# Side-chain swaps in a minibinder against a Veillonella DUF1292 protein

The target was a DUF1292 domain-containing protein from Veillonella, possibly a single domain of the full protein.

Target sequence: MATDAILDFYDALDFEIIDFDGYDTLFVELLDDGTYATVSDDDGHMPDTLDTPIVFNVYDDTDSFQWSVSLNDSHQLQALLEEHTSTEDFLNALQMIRTENIENYQ

The site spanned a set of strands, their neighbouring loops and a helix. The strands carried Phe20, Val55 and Ser68, the loops held Asp42, Asp43 and Phe65, and the helix presented Arg98, Ile102 and Tyr105. The binder, a 78-residue minibinder, met this surface mainly through its second and third helices.

Starting binder sequence: SSPLYQELQKALEKLEAKSKEKGLTKTEQMDLFSDAVNEAAAGRGPQAAEEAKRVKQMLGRVVDFGLNLFEEMSRFLQ

Predicted starting complex, target first:
Amino acid sequence: MATDAILDFYDALDFEIIDFDGYDTLFVELLDDGTYATVSDDDGHMPDTLDTPIVFNVYDDTDSFQWSVSLNDSHQLQALLEEHTSTEDFLNALQMIRTENIENYQ
Amino acid sequence: SSPLYQELQKALEKLEAKSKEKGLTKTEQMDLFSDAVNEAAAGRGPQAAEEAKRVKQMLGRVVDFGLNLFEEMSRFLQ
Repeated sequence: MATDAILDFYDALDFEIIDFDGYDTLFVELLDDGTYATVSDDDGHMPDTLDTPIVFNVYDDTDSFQWSVSLNDSHQLQALLEEHTSTEDFLNALQMIRTENIENYQ
Repeated sequence: SSPLYQELQKALEKLEAKSKEKGLTKTEQMDLFSDAVNEAAAGRGPQAAEEAKRVKQMLGRVVDFGLNLFEEMSRFLQ
């Protein structure tokens, strides 16, 4: 596994690596009110490649799960962050993807 | 358990059946159940809002520990 490549990629996107009960977790604060996100693969683990599908999970300041969205891979996340210069625009873009995904499940 | 929890238990059972039929990912399951929680609690007062918050904190634990949504949430709602 190219773990260093994963860590370098996400560090460049301003994610922190935090130790959560012995497991490394990709973490980022989103808003001043304590809203934060984590990134994982479909099984809740650190993604093992940049090409594997990932999940962006959003929580409030009490650790209440708010919503999540599946992305095709880490490169899609990078592109969204580069395309949207404000956090609000970025989160809105994720919500549009999420809405499209949910419409297919119902 | 509360009326909200009973309603959510039924929603969870329906979601599990849909998940088995359509092959939903964990993320799809989480999103659909989170929406069901918000919908069920909407406009039902502060007790329902507090109960929904606790359910969403349990969802957070499901994500954080890679747990099975249906097993853990069903136990929680009982």

All structures and binding effects here, however plausible, were computed and not measured. Each design was made from the best one so far, called the parent sequence, and compared with it.

## M30L and K56Y

For M30L with K56Y, the predicted call was reduced binding. In the parent sequence, Met30 on helix 2 rested against target Phe65, while Lys56 on helix 3 lay against target Ser64 and shared a backbone hydrogen bond with Phe65. The new design could not be placed reliably on the target, so its contacts were unknown, and neither swap could be blamed alone. Both were dropped.

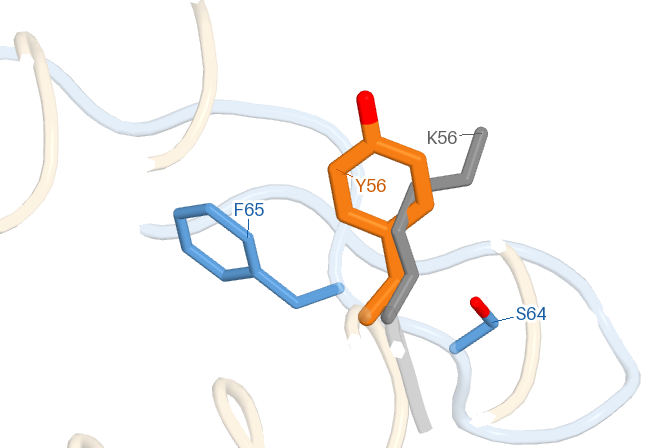
K56Y beside target Ser64 and Phe65, with the old side chain in gray, the new one in orange and target residues in blue. In every panel, a dashed line is a polar contact in that particular model; some don't hold up in repeat predictions, and the text doesn't count them.

## T27F

T27F came out with essentially no predicted change from the parent sequence. Binder Thr27, on helix 2, had touched target Val55, Ser68, Val69 and Ser70. The phenylalanine kept Val55 but otherwise met Asp42, Gly44 and Asn57, and binder Lys26 lost its salt bridge to target Asp43. The gains and losses may have cancelled, and Thr27 stayed.

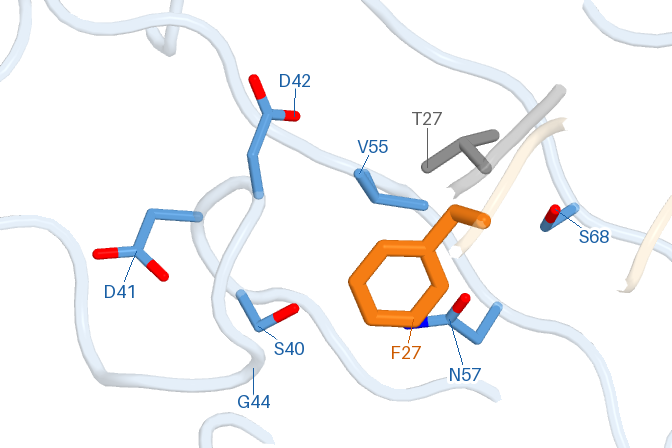
T27F among target Asp42, Gly44, Val55, Asn57 and Ser68.

## T27I and L32Q

With T27I and L32Q, predicted binding suffered. Binder Thr27 had sat on the target's strands and Leu32 against target Tyr105, but no dependable bound arrangement emerged after the swaps. Losing the threonine hydroxyl or putting a polar amide beside an aromatic ring could each have been costly. The parent sequence was retained.

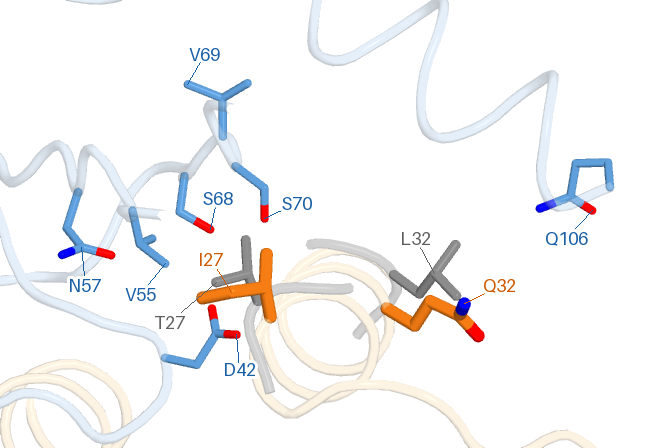
T27I and L32Q with target Asp42, Val55, Ser68, Ser70 and Gln106.

## K22S

Incorporating K22S was predicted to leave affinity about the same. Binder Lys22, on helix 1, only grazed target Tyr105 and Gln106, and the serine made no lasting contact. The lysine apparently contributed little at this edge of the site. The swap was not carried forward.

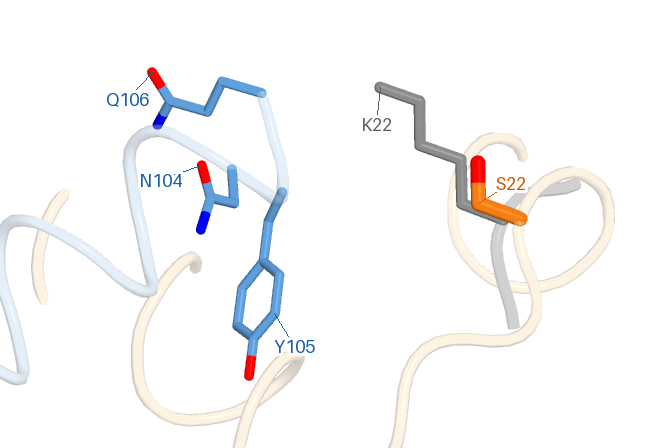
K22S near target Asn104, Tyr105 and Gln106.

## D35S and Q57N

The prediction for D35S with Q57N was greatly reduced binding. Binder Asp35 had formed a salt bridge with target Arg98, and binder Gln57 had hydrogen-bonded to the backbone of target Thr62 while leaning on Ser64. This design gave no trustworthy complex. Serine lacks the charge and asparagine has less reach, so either helix may have lost its hold. Neither swap was kept.

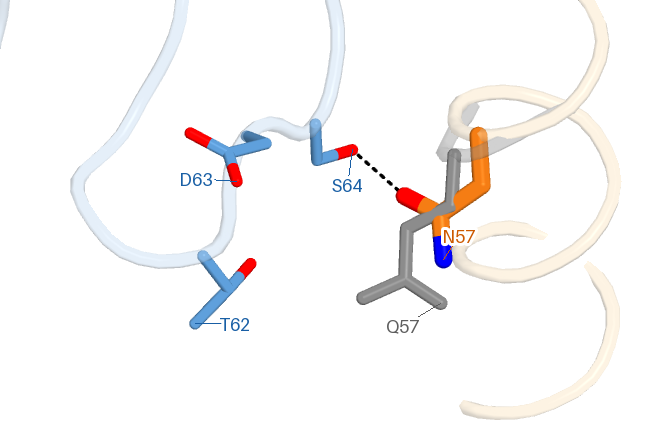
Q57N beside target Thr62, Asp63 and Ser64.

## D35Y

D35Y was a predicted regression from the parent sequence. It replaced the binder carboxylate that paired with target Arg98 by a large neutral ring, and the binder's position on the target became uncertain. The missing charge pair was a likely cause, and Asp35 remained.

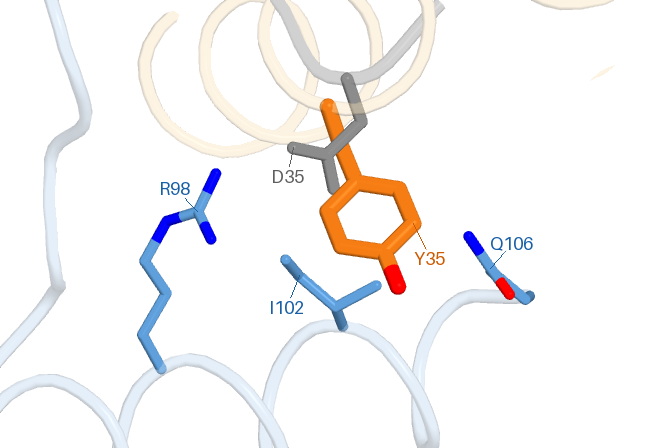
D35Y with target Arg98, Ile102 and Gln106.

## L59Y

In the case of L59Y, modelled binding weakened. Binder Leu59, on helix 3, had made a hydrophobic contact with target Phe65, and the tyrosine design yielded no reliable placement to compare with it. The space beside Phe65 may have been too tight for another ring. The swap was discarded.

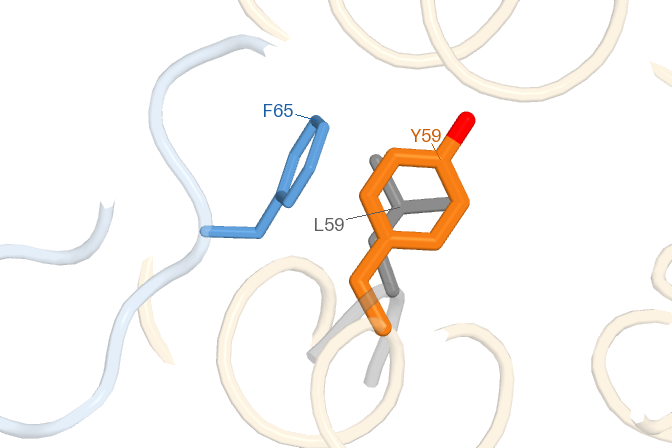
L59Y next to target Phe65.

## D35F

Introducing D35F was expected to reduce affinity. Phenylalanine could not reproduce the salt bridge from binder Asp35 to target Arg98, and no clear binding mode was found. Since tyrosine had also fared worse, its hydroxyl was probably not the problem. Loss of charge was common to all the replacements tried here, and the aspartate again stayed.

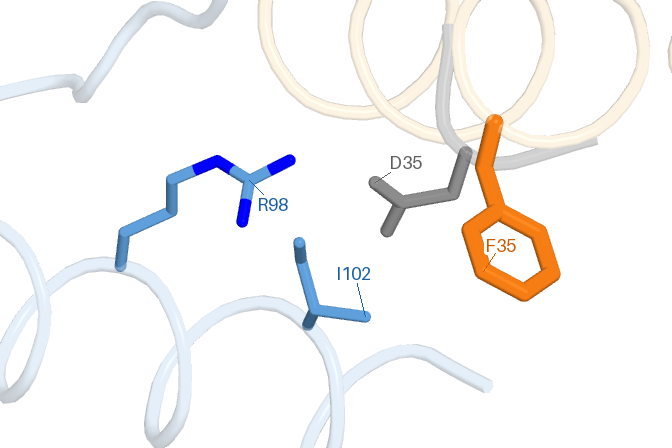
D35F with target Arg98 and Ile102.

## S34Y

For S34Y, the computed call was weaker binding. Binder Ser34, on helix 2, had nestled against target Phe65 and hydrogen-bonded to the backbone of target Gln66. With tyrosine, the complex was too uncertain to read. So large a side chain may not have fitted where the helix approached the target closely, and it was not adopted.

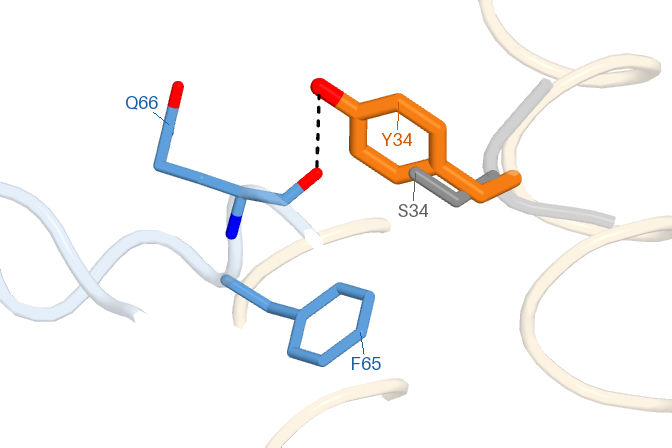
S34Y beside target Phe65 and Gln66.

## L59W

L59W marked a large predicted step down from the parent sequence. Where binder Leu59 had lain against target Phe65, the tryptophan design offered no credible bound structure. Its larger penalty, compared with tyrosine, was consistent with a size limit at this position. Leu59 was kept.

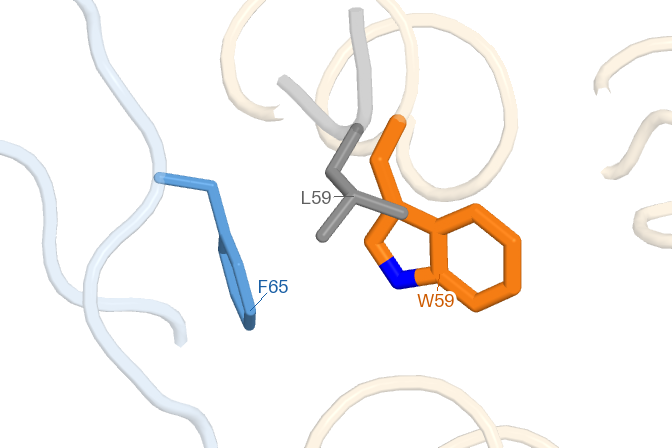
L59W next to target Phe65.

## S34V

With S34V, predicted binding improved greatly. Binder Val34 kept the serine's contact with target Phe65 and gave up its hydrogen bond to the Gln66 backbone. A compact hydrophobic group probably suited the phenyl ring better than a hydroxyl, which must shed water to enter an interface. This design became the parent sequence.

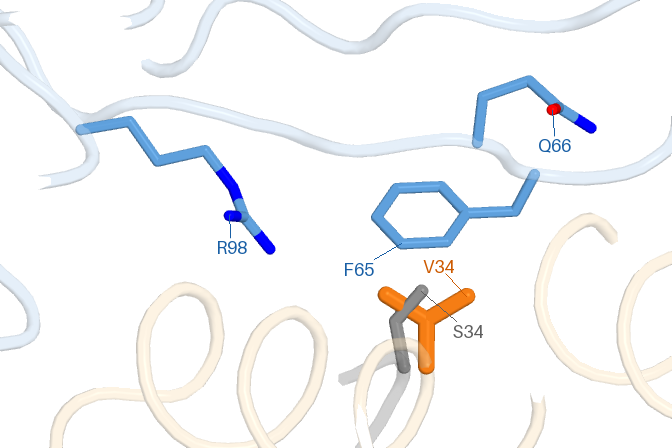
S34V with target Phe65, Gln66 and Arg98.

## K22H

Adding K22H was predicted to lower affinity. Binder Lys22 had only brushed target Tyr105 and Gln106, and the histidine found no stable partner on the target. Serine had lost the same marginal contacts without a clear cost, so the contacts did not explain this result. The swap was dropped.

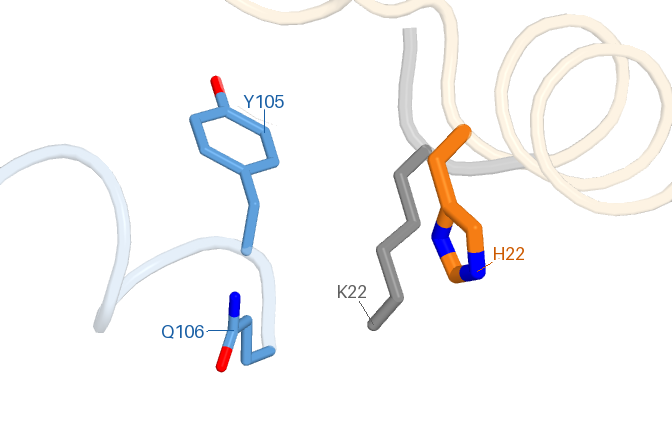
K22H near target Tyr105 and Gln106.

## E28W and V34I

The predicted call on E28W with V34I was much weaker binding. Binder Glu28 had rested on target Tyr105, and the tryptophan extended that contact to Asn101 and Ile102. Binder Ile34 still met target Phe65, as valine had. Nearby, binder Thr27 gained a hydrogen bond to target Ser70 but left Val55.

The added bulk may have shifted helix 2 out of its better fit, although neither swap was tested alone. Touching more of the target did not make a better design, and the parent sequence stood.

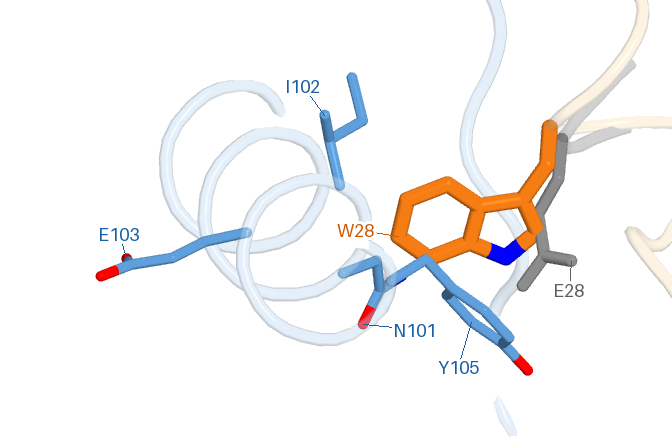
E28W alongside target Asn101, Ile102, Glu103 and Tyr105.

## D31N and D64R

Together, D31N and D64R gave a predicted improvement on the parent sequence. Binder Asp31 had hydrogen-bonded to the side chain and backbone of target Ser68, and Asn31 did the same. It also kept its packing and backbone hydrogen bond with target Arg98, but exchanged the salt bridge for a hydrogen bond and no longer touched Ile102. On helix 3, binder Arg64 lay against target Phe20 as Asp64 had, while its hydrogen bond moved from target Tyr59 to Tyr36.

Both swaps made the binder less negative, which may have suited this acidic target. Their contributions could not be separated, and both joined Val34 in the parent sequence.

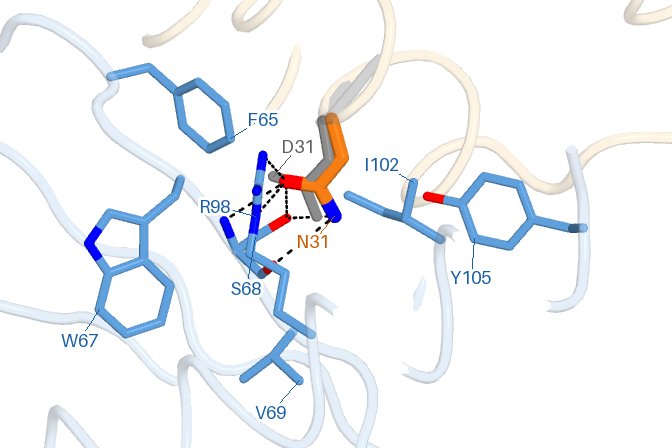
D31N among target Phe65, Ser68, Arg98 and Ile102.

## M30N

As for M30N, modelled binding strengthened. Binder Met30 had pressed against target Phe65, whereas the shorter asparagine hardly reached it. Elsewhere, binder Gln57 gained a hydrogen bond to the side chain of target Thr62. Less bulk near Phe65 may have let that target loop settle better against helix 3. The swap entered the parent sequence.

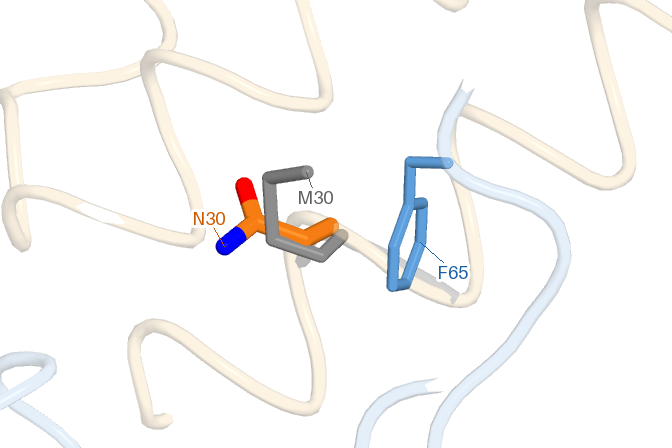
M30N next to target Phe65.

## T27K and Q57N

Incorporating T27K and Q57N was expected to reduce affinity. In this parent sequence, Thr27 hydrogen-bonded to target Asp42 through its side chain and backbone, and touched Val55. Lys27 instead bonded to the Asp42 backbone and lay against both residues. Binder Asn57 kept the glutamine's bond to the backbone of target Thr62, lost the bond to its side chain, and replaced packing against Ser64 with a backbone hydrogen bond.

Binder Lys26 also lost its backbone bond to target Asp42 and its salt bridge to Asp43, and binder Asn31 stopped packing against target Arg98. These disturbances may have outweighed any benefit of added positive charge. Neither swap was retained.

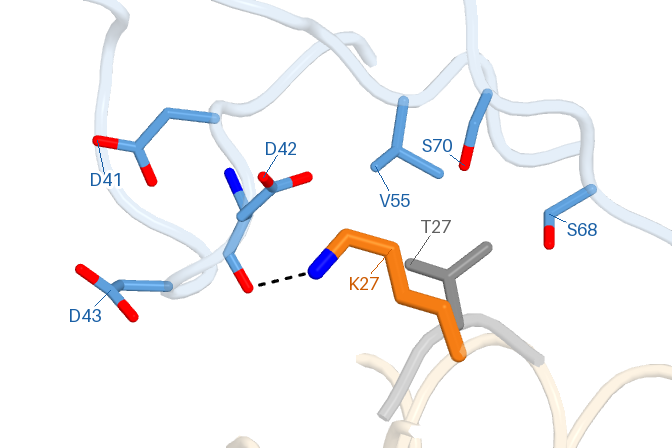
T27K with target Asp42, Asp43, Val55 and Ser68.

## L59G

For L59G, the predicted call was little or no effect on binding. Binder Leu59 had sat against target Phe65, and glycine made only a glancing contact. Given the tyrosine and tryptophan results on an earlier parent sequence, this suggested that avoiding bulk here mattered more than filling the space. The parent sequence was unchanged.

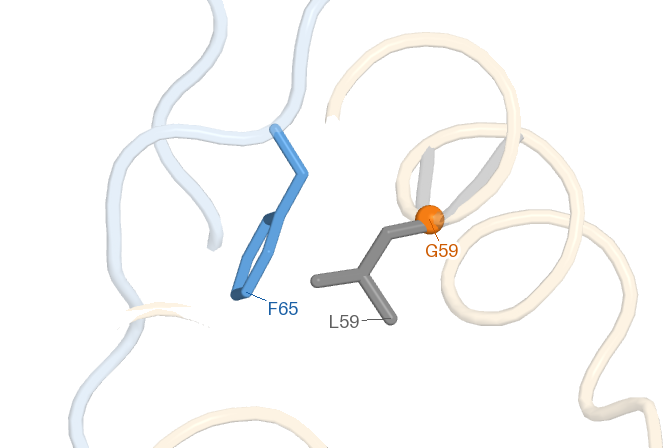
L59G next to target Phe65.

## M30N, D31N, S34V and D64R combined

The best design overall carried M30N, D31N, S34V and D64R. It was predicted to bind far better than the starting sequence, and its interface was modelled with confidence.

Final binder sequence: SSPLYQELQKALEKLEAKSKEKGLTKTEQNNLFVDAVNEAAAGRGPQAAEEAKRVKQMLGRVVRFGLNLFEEMSRFLQ

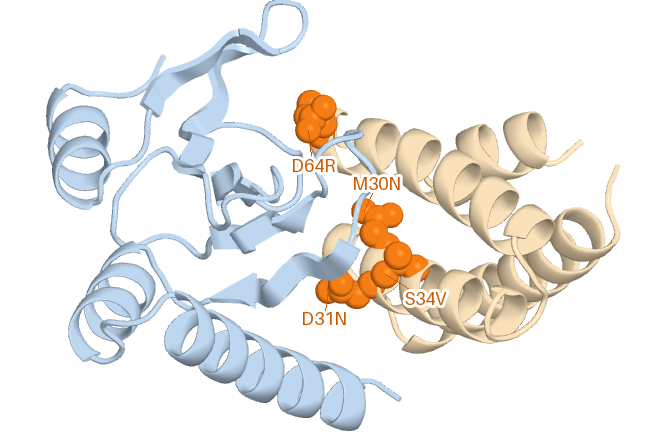
The whole final complex, with the target in pale blue, the binder in pale orange and the side chains changed by M30N, D31N, S34V and D64R as orange spheres.

## What this target wanted from a binder

The predictions favored a close but uncrowded fit around target Phe65. A small hydrophobic valine at binder position 34 gave the clearest gain, and asparagine was preferred to methionine at position 30. Leucine or glycine served at position 59, while binder Val63 and the backbone of Lys56 also met Phe65.

Around that patch, the predictions favored polar partners: aspartate at binder position 35 for target Arg98, and Asn31 for target Ser68 and Arg98 in combination with Arg64 near target Phe20 and Tyr36. The best design also kept binder Lys26 and Thr27 against the acidic Asp42 and Asp43 loop, and Gln57 within reach of target Thr62.

The predictions argued against aromatic side chains at binder positions 34, 35 and 59, against removing the charge at position 35, and against histidine at position 22. Shortening Gln57 and enlarging positions 28 and 34 together also looked unfavorable, though that evidence came only from paired swaps.